Researcher: The target is the CD-NTase-associated protein 16 NUDIX domain-containing protein from Streptomycetaceae.

Target sequence: MALTVPTGIAISSSRTHARLYWYSLRYRNQTIRISAAYLFRIKLDDKYLLVRGSRFPHYQPAGGVFKFSSEGQHFLASIDAQDDDLIAIDDASRSDLRIRIPGRNLLKFYAWFDGRRGREDSPWREFHEELVLTSVIPGNVFPYIFHDYHGRIVDPIRYSAHASSLEIIISDIYELLPNGEQEEALRETFSSIREDFGWFTRNAIERRGVLPGVTASTPIAEHAQKIL

Starting minibinder sequence: MKSRKERREERKYRKEFKKNYKKAKEIAEEMKKSSNPQARRIGKQAEQHLENLEDVEGENAELGAKQSKKFLKQVESYSKEFKEEEQ

Computed backbone of the complex, before any changes:
Amino acid sequence: MALTVPTGIAISSSRTHARLYWYSLRYRNQTIRISAAYLFRIKLDDKYLLVRGSRFPHYQPAGGVFKFSSEGQHFLASIDAQDDDLIAIDDASRSDLRIRIPGRNLLKFYAWFDGRRGREDSPWREFHEELVLTSVIPGNVFPYIFHDYHGRIVDPIRYSAHASSLEIIISDIYELLPNGEQEEALRETFSSIREDFGWFTRNAIERRGVLPGVTASTPIAEHAQKIL
Amino acid sequence: MKSRKERREERKYRKEFKKNYKKAKEIAEEMKKSSNPQARRIGKQAEQHLENLEDVEGENAELGAKQSKKFLKQVESYSKEFKEEEQ
Repeated sequence: MALTVPTGIAISSSRTHARLYWYSLRYRNQTIRISAAYLFRIKLDDKYLLVRGSRFPHYQPAGGVFKFSSEGQHFLASIDAQDDDLIAIDDASRSDLRIRIPGRNLLKFYAWFDGRRGREDSPWREFHEELVLTSVIPGNVFPYIFHDYHGRIVDPIRYSAHASSLEIIISDIYELLPNGEQEEALRETFSSIREDFGWFTRNAIERRGVLPGVTASTPIAEHAQKIL
Repeated sequence: MKSRKERREERKYRKEFKKNYKKAKEIAEEMKKSSNPQARRIGKQAEQHLENLEDVEGENAELGAKQSKKFLKQVESYSKEFKEEEQ
């Protein structure tokens, strides 16, 4: 039975809805911080491409937070959504799906998010910004990408001391489907000496960069395990 | 600025781009109507990327023509694969 159905997608869809329903009752009057993100699964020759920005020492999958449109802003206002207090508000970050809502509105938010209206429904922007504009891969080879929707992971609700709030993180996982030229360009980066990206094995990601017999570790973010 | 020869070659590339673009768009629309959910998703992606190809062609006619040809081949390959799965 479970062998014929992708476990994450099918089970997460039904169990996730039930969990969110219970959260909406249990935490109905509490503020829940929601971060709705996407991550790229870029796998080649049993290795996964991870990137490292200047702000944090950890390698992580390319990706970002979905942005909502003016239409989405109207809906989010109707369910009492507020911008996240932890992120400085400016024009670039004001439309990020990092929001705070009352727990009673959680299912309304999730249904809207699933509907893919009023927000980004493509991971292209962050792919382009993090891999093309940074010249990790050549822009003349990647004017477009194809991808497969690998699945969605909705983390169990938890209290985040950092956010001083209950928090739910939603992660949509997109697998890159490169053409032959794109695949060749990716493979050429295996020997790169750049430190702002790297190719890591499943074992390295599962161990968060602490490899047997190596005295120095390469920090890998725990959430990188989501693309495995 | 541009020579007469360069303008002639540019027009050739822009014509090739328009031909490839039209074909790719037609195939994308067909895939968006498929009973196969993956075909629908690929068709939507192809449609969304047509704008990127237009930007490339606007900046560089030769690159636009080359990339539109590769794009069309990839879209055709997906379309063929999905049709074979329906048999």

Modeller: Every structure and binding effect discussed here is a computational prediction, not a measurement.

Researcher: The first trial is Q45F in the binder. Is its predicted effect on affinity positive, negative, or null?

Modeller: Strongly negative. Q45, in the binder's helix 2, lies against the target's F146 and H147 and hydrogen-bonds to the H147 backbone. Phenylalanine is bulkier and cannot make that bond, either of which could matter. The variant has no reliable docked arrangement, so the starting design remains the current lead.

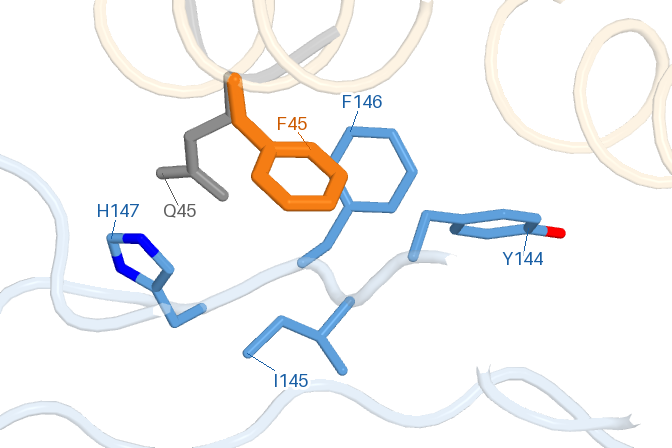
Q45F laid onto the earlier design's pose near the target's F146 and H147, with the old side chain gray, the new one orange and target residues blue. Throughout, dashed lines are the polar contacts of just the one model drawn; the text goes by what most predictions agree on, which may be fewer bonds.

Researcher: Is A46K expected to increase the binder's affinity for the target?

Modeller: No; a large decrease is expected. A46, also in helix 2, rests against the target's F146, and with lysine there the complex cannot be modelled with confidence. A long, charged side chain probably fits poorly where a methyl group meets an aromatic ring. Alanine stays.

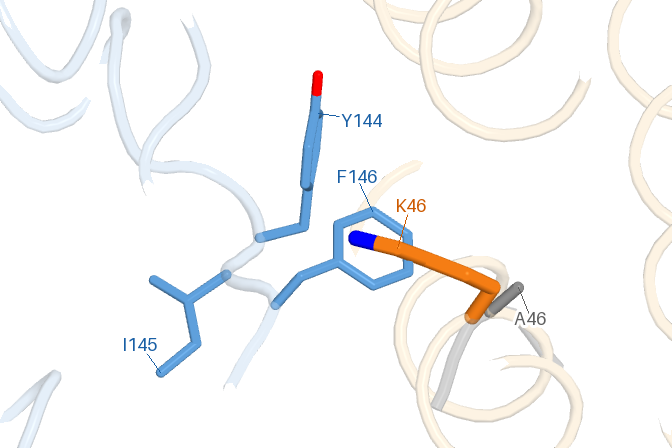
A46K laid onto the earlier design's pose, beside the target's Y144, I145 and F146.

Researcher: What is the verdict on R41V+Q45S: tighter, looser, or the same predicted binding?

Modeller: Much looser, and the pair is dropped. Valine cannot keep the salt bridge from the binder's R41 to the target's D148, and serine may be too short to reach the H147 backbone as Q45 does. No dependable pose emerges, and the blame cannot be divided between these helix 2 replacements.

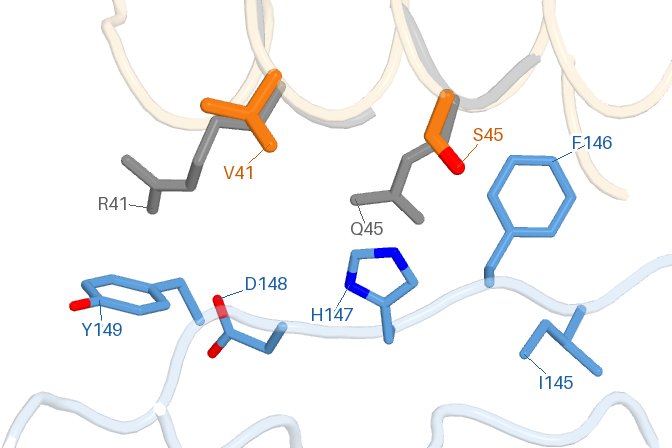
R41V+Q45S laid onto the earlier design's pose, with target residues F146, H147 and D148.

Researcher: Would the K44R variant be a stronger or a weaker candidate for binding?

Modeller: Far stronger, the prediction suggests, and it becomes the current lead. K44 in helix 2 forms a salt bridge with the target's D121, whereas arginine keeps the positive charge but makes no lasting contact with the target. The contacts do not explain this gain.

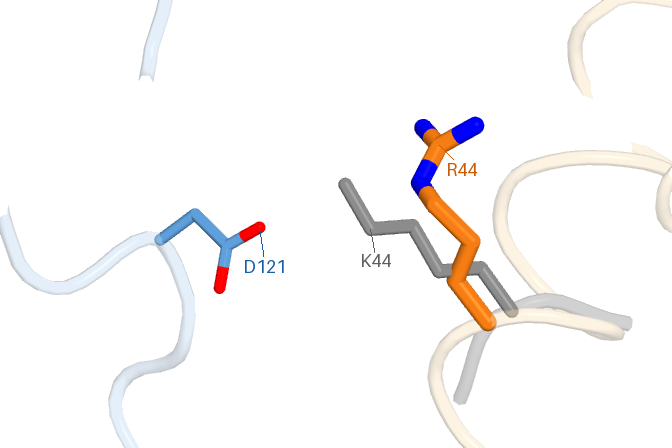
K44R in close-up with the target's D121.

Researcher: How does Q67L+E85A change the predicted affinity?

Modeller: It probably lowers it a great deal, so neither replacement is kept. Both are in helix 3. Leucine preserves Q67's contact with the target's P143 but gives up its hydrogen bond to the N140 backbone. Position 85 has no consistent target contact before or after. Elsewhere, the binder's N52 and L63 lose contacts, although R41 gains a salt bridge to D148. The missing hydrogen bond is a plausible cause, but Q67L is not tried alone.

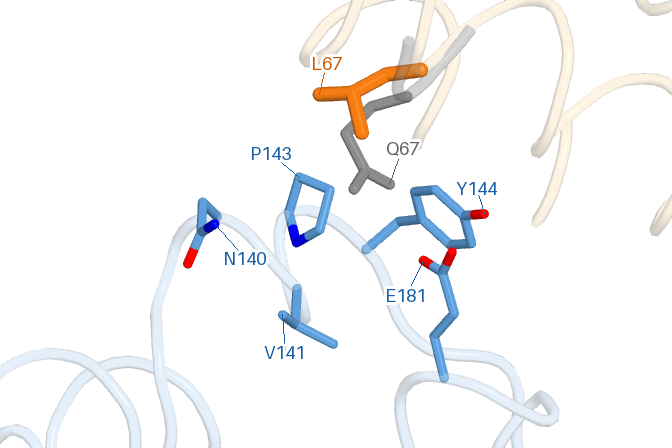
Q67L in close-up with the target's N140, P143 and Y144.

Researcher: Is the computed effect of Q48K on affinity positive, negative, or null?

Modeller: Negative, and the current lead stands. In helix 2, Q48's hydrogen bond to the target's D121 becomes a salt bridge. That looks attractive, but the binder shifts, and its H49 loses packing against the target's W124 and I145 while picking up F146. The new charge pair, along with the other contacts gained, may not make up for that rearrangement.

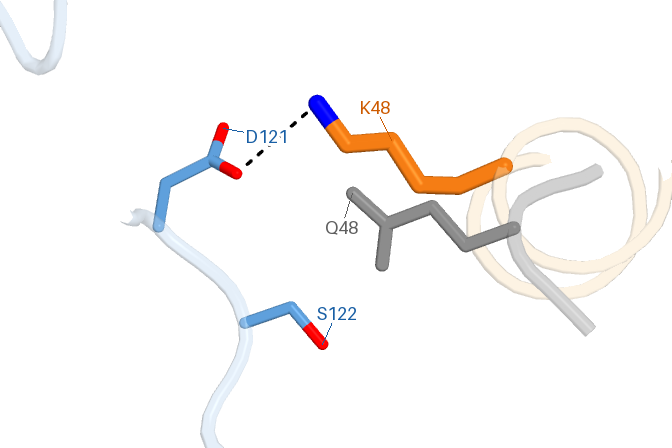
Q48K in close-up with the target's D121 and S122.

Researcher: Is K73R expected to increase affinity?

Modeller: No; a large decrease is expected, so lysine stays. Neither side chain holds a steady target contact at this helix 3 position. Yet the pose moves: the binder's Q38 and R41 gain contacts with the target's L177 and D148, while Q48 lets go of D121 and H49 of W124 and I145. Why such a conservative replacement does this is unclear.

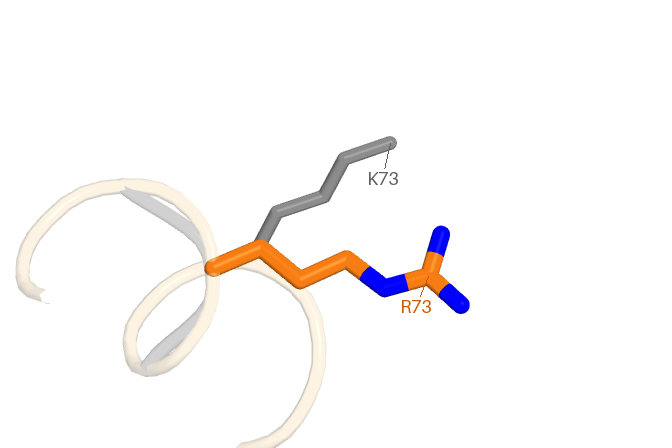
K73R with the old binder laid onto the new pose, and no target residue close enough to be drawn.

Researcher: Does H49F+K70L give tighter, looser, or the same predicted binding?

Modeller: Tighter, making this the current lead. In helix 2, H49 touches the target's W124, Y144 and I145 and hydrogen-bonds to the I145 backbone; phenylalanine keeps only Y144. In helix 3, K70's salt bridge with the target's E181 gives way to leucine packing against N140 and P143.

The binder also repositions, with its Q38 and R41 engaging the target's D148, Q38 reaching L177, and Q48 and N52 losing their hydrogen bonds to the target. Nonpolar side chains plausibly suit the tyrosine and proline rings here, but neither replacement can be credited separately.

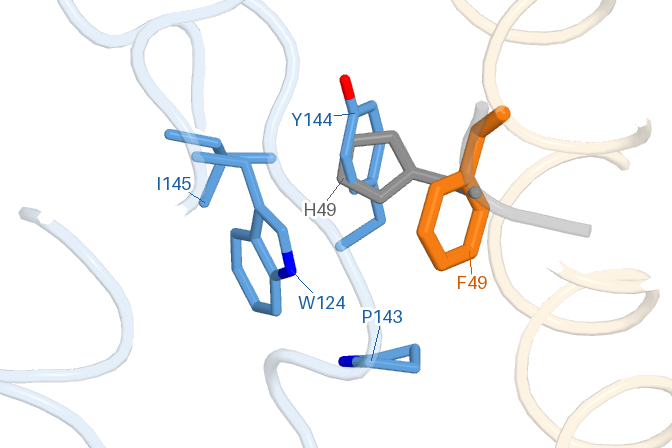
H49F in close-up with the target's W124, P143, Y144 and I145.

Researcher: Would E81L be predicted to make a stronger or a weaker binder?

Modeller: Much weaker, it seems, and it is set aside. In the current lead, E81 in helix 3 lies against the target's N179 and hydrogen-bonds to the backbone of G180. A leucine side chain cannot accept that bond, and the variant finds no convincing placement. This edge of the site appears to need a polar partner.

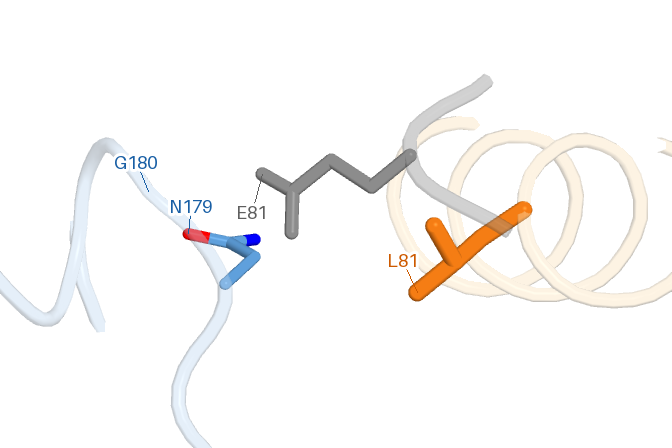
E81L in close-up with the target's N179 and G180.

Researcher: How does Q74M change the modelled affinity?

Modeller: It probably raises it, and the variant becomes the current lead. Q74 in helix 3 sits against the target's P143, Y144 and F146, with a hydrogen bond to the Y144 backbone. Methionine gives up the bond but touches the same residues, while the binder's F71 loses contact with F146. A flexible, nonpolar side chain likely suits this cluster of rings better than an amide does.

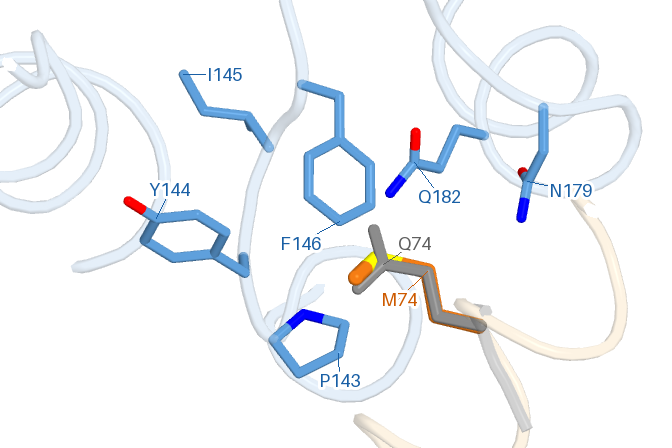
Q74M in close-up with the target's P143, Y144 and F146.

Researcher: Is the predicted effect of Q38I positive, negative, or null?

Modeller: Essentially null, so the current lead keeps glutamine. Q38 in helix 2 packs against the target's L177, which isoleucine only grazes. Extra hydrophobicity presumably brings little when the side chain hardly reaches its partner.

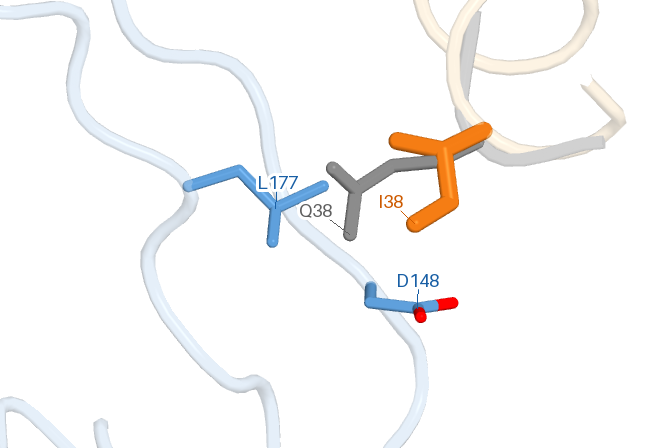
Q38I in close-up with the target's D148 and L177.

Researcher: Is Q48D expected to increase affinity?

Modeller: No; little change is expected, and it is not adopted. By now the binder's Q48 only brushes the target's D121, and aspartate makes no persistent contact. Like charges could repel, but the short side chain probably stays too far away to matter.

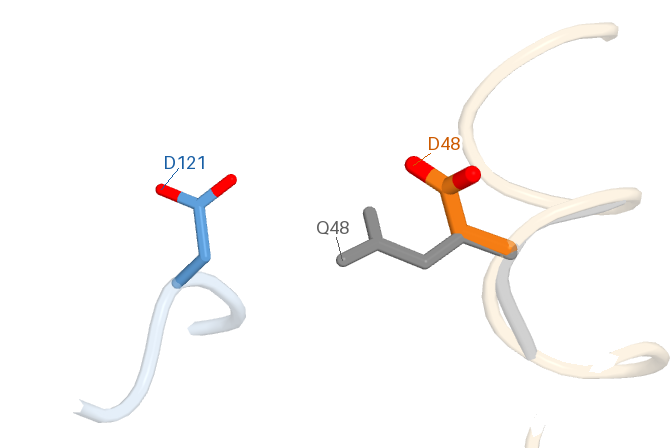
Q48D in close-up with the target's D121.

Researcher: What is the computed verdict on L70I: tighter, looser, or the same binding?

Modeller: Much looser, so leucine is retained. L70 reaches both N140 and P143 on the target, while isoleucine touches only P143. Gains elsewhere, between the binder's R41 and the target's D148 and between its F71 and the target's F146, do not compensate. The two side chains are the same size, so shape is the likely issue: isoleucine branches closer to the backbone.

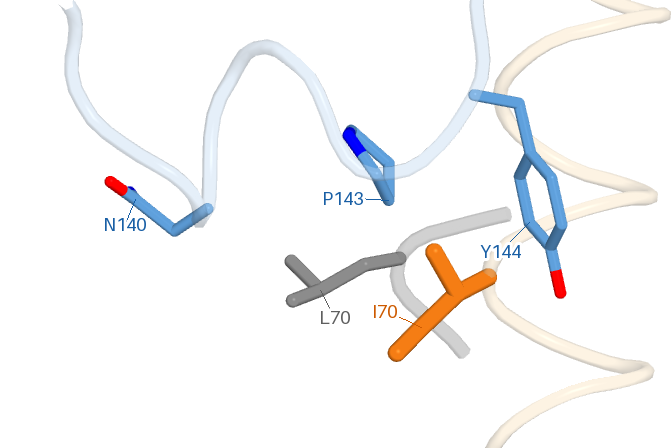
L70I in close-up with the target's N140, P143 and Y144.

Researcher: Would F49W be a stronger or a weaker candidate for binding?

Modeller: Far weaker, by prediction, and phenylalanine stays. The binder's F49 touches only the target's Y144. Tryptophan adds W124, F146 and a hydrogen bond to the I145 backbone, and the binder's R41 and L53 gain contacts too. But in helix 3, L70 loses the target's N140 and E81 no longer packs against N179. The larger ring may improve its own surroundings at that helix's expense.

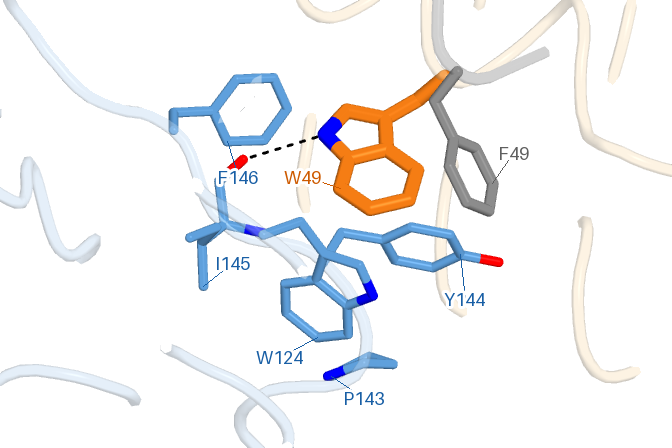
F49W in close-up with the target's W124, Y144, I145 and F146.

Researcher: How does L70W change the predicted affinity?

Modeller: It probably lowers it sharply, and the current lead is unchanged. Where the binder's leucine fits against the target's N140 and P143, tryptophan yields no trustworthy complex. It may simply be too large. Together with L70I, this suggests that hydrophobicity alone is not enough here.

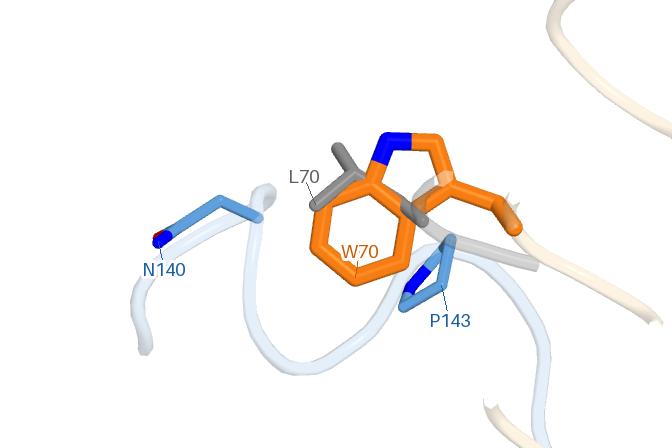
L70W in close-up with the target's N140 and P143.

Researcher: Is the modelled effect of F49I+E81F on affinity positive, negative, or null?

Modeller: Strongly negative, so both are discarded. Isoleucine removes the binder's aromatic ring beside the target's Y144, and phenylalanine cannot make E81's hydrogen bond to the G180 backbone. The binder has no well-defined position on the target. Given E81L, the loss of glutamate might suffice, so the effect of F49I itself is unknown.

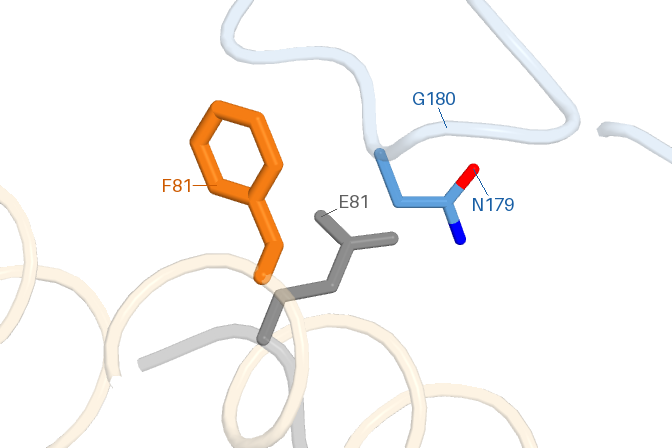
E81F in close-up with the target's N179 and G180.

Researcher: Which design is best overall?

Modeller: The one carrying K44R+H49F+K70L+Q74M. It is predicted to bind far better than the starting design, and its interface is modelled with confidence.

Its sequence is: MKSRKERREERKYRKEFKKNYKKAKEIAEEMKKSSNPQARRIGRQAEQFLENLEDVEGENAELGAKQSKLFLKMVESYSKEFKEEEQ

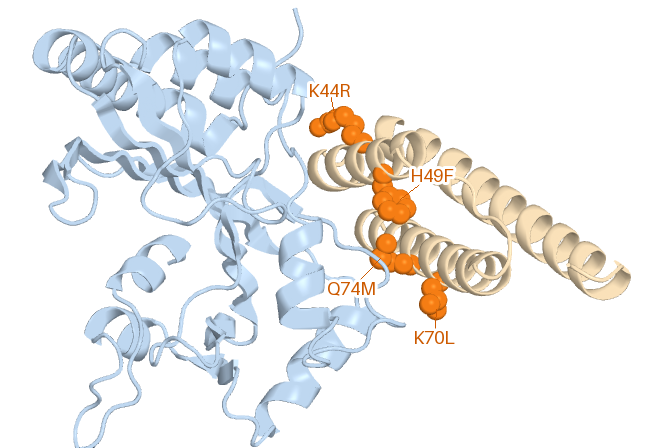
The whole final complex, with the target pale blue, the binder pale orange and the side chains that differ from the start as orange spheres.

Researcher: What does this target want from a binder?

Modeller: The predictions favor well-fitted, largely nonpolar packing over the target's loop from N140 to F146. The binder's I42, A46, M74, V75 and Y78 gather around the target's F146, while F49 and F71 meet Y144, and L70 covers N140 and P143. Among the side chains tried, the preferences are small alanine at 46, phenylalanine at 49, leucine at 70 and flexible methionine at 74.

Around that patch, they favor polar partners. The binder's Q45 and E81 hydrogen-bond to the target backbone at H147 and G180, and R41 and K73 form salt bridges with D148 and E181. The binder's S77 bonds to N179 and Y78 to L177, N179 and Q182, though neither is varied here. Arginine is preferred at binder position 44, for reasons the contacts do not reveal.

The predictions argue against tryptophan at binder positions 49 and 70, isoleucine at 70, lysine at 46 or 48, arginine at 73, and nonpolar replacements for Q45 or E81. An added salt bridge or a wider spread of contacts is no guarantee of better predicted binding, especially when other parts of the binder lose their hold.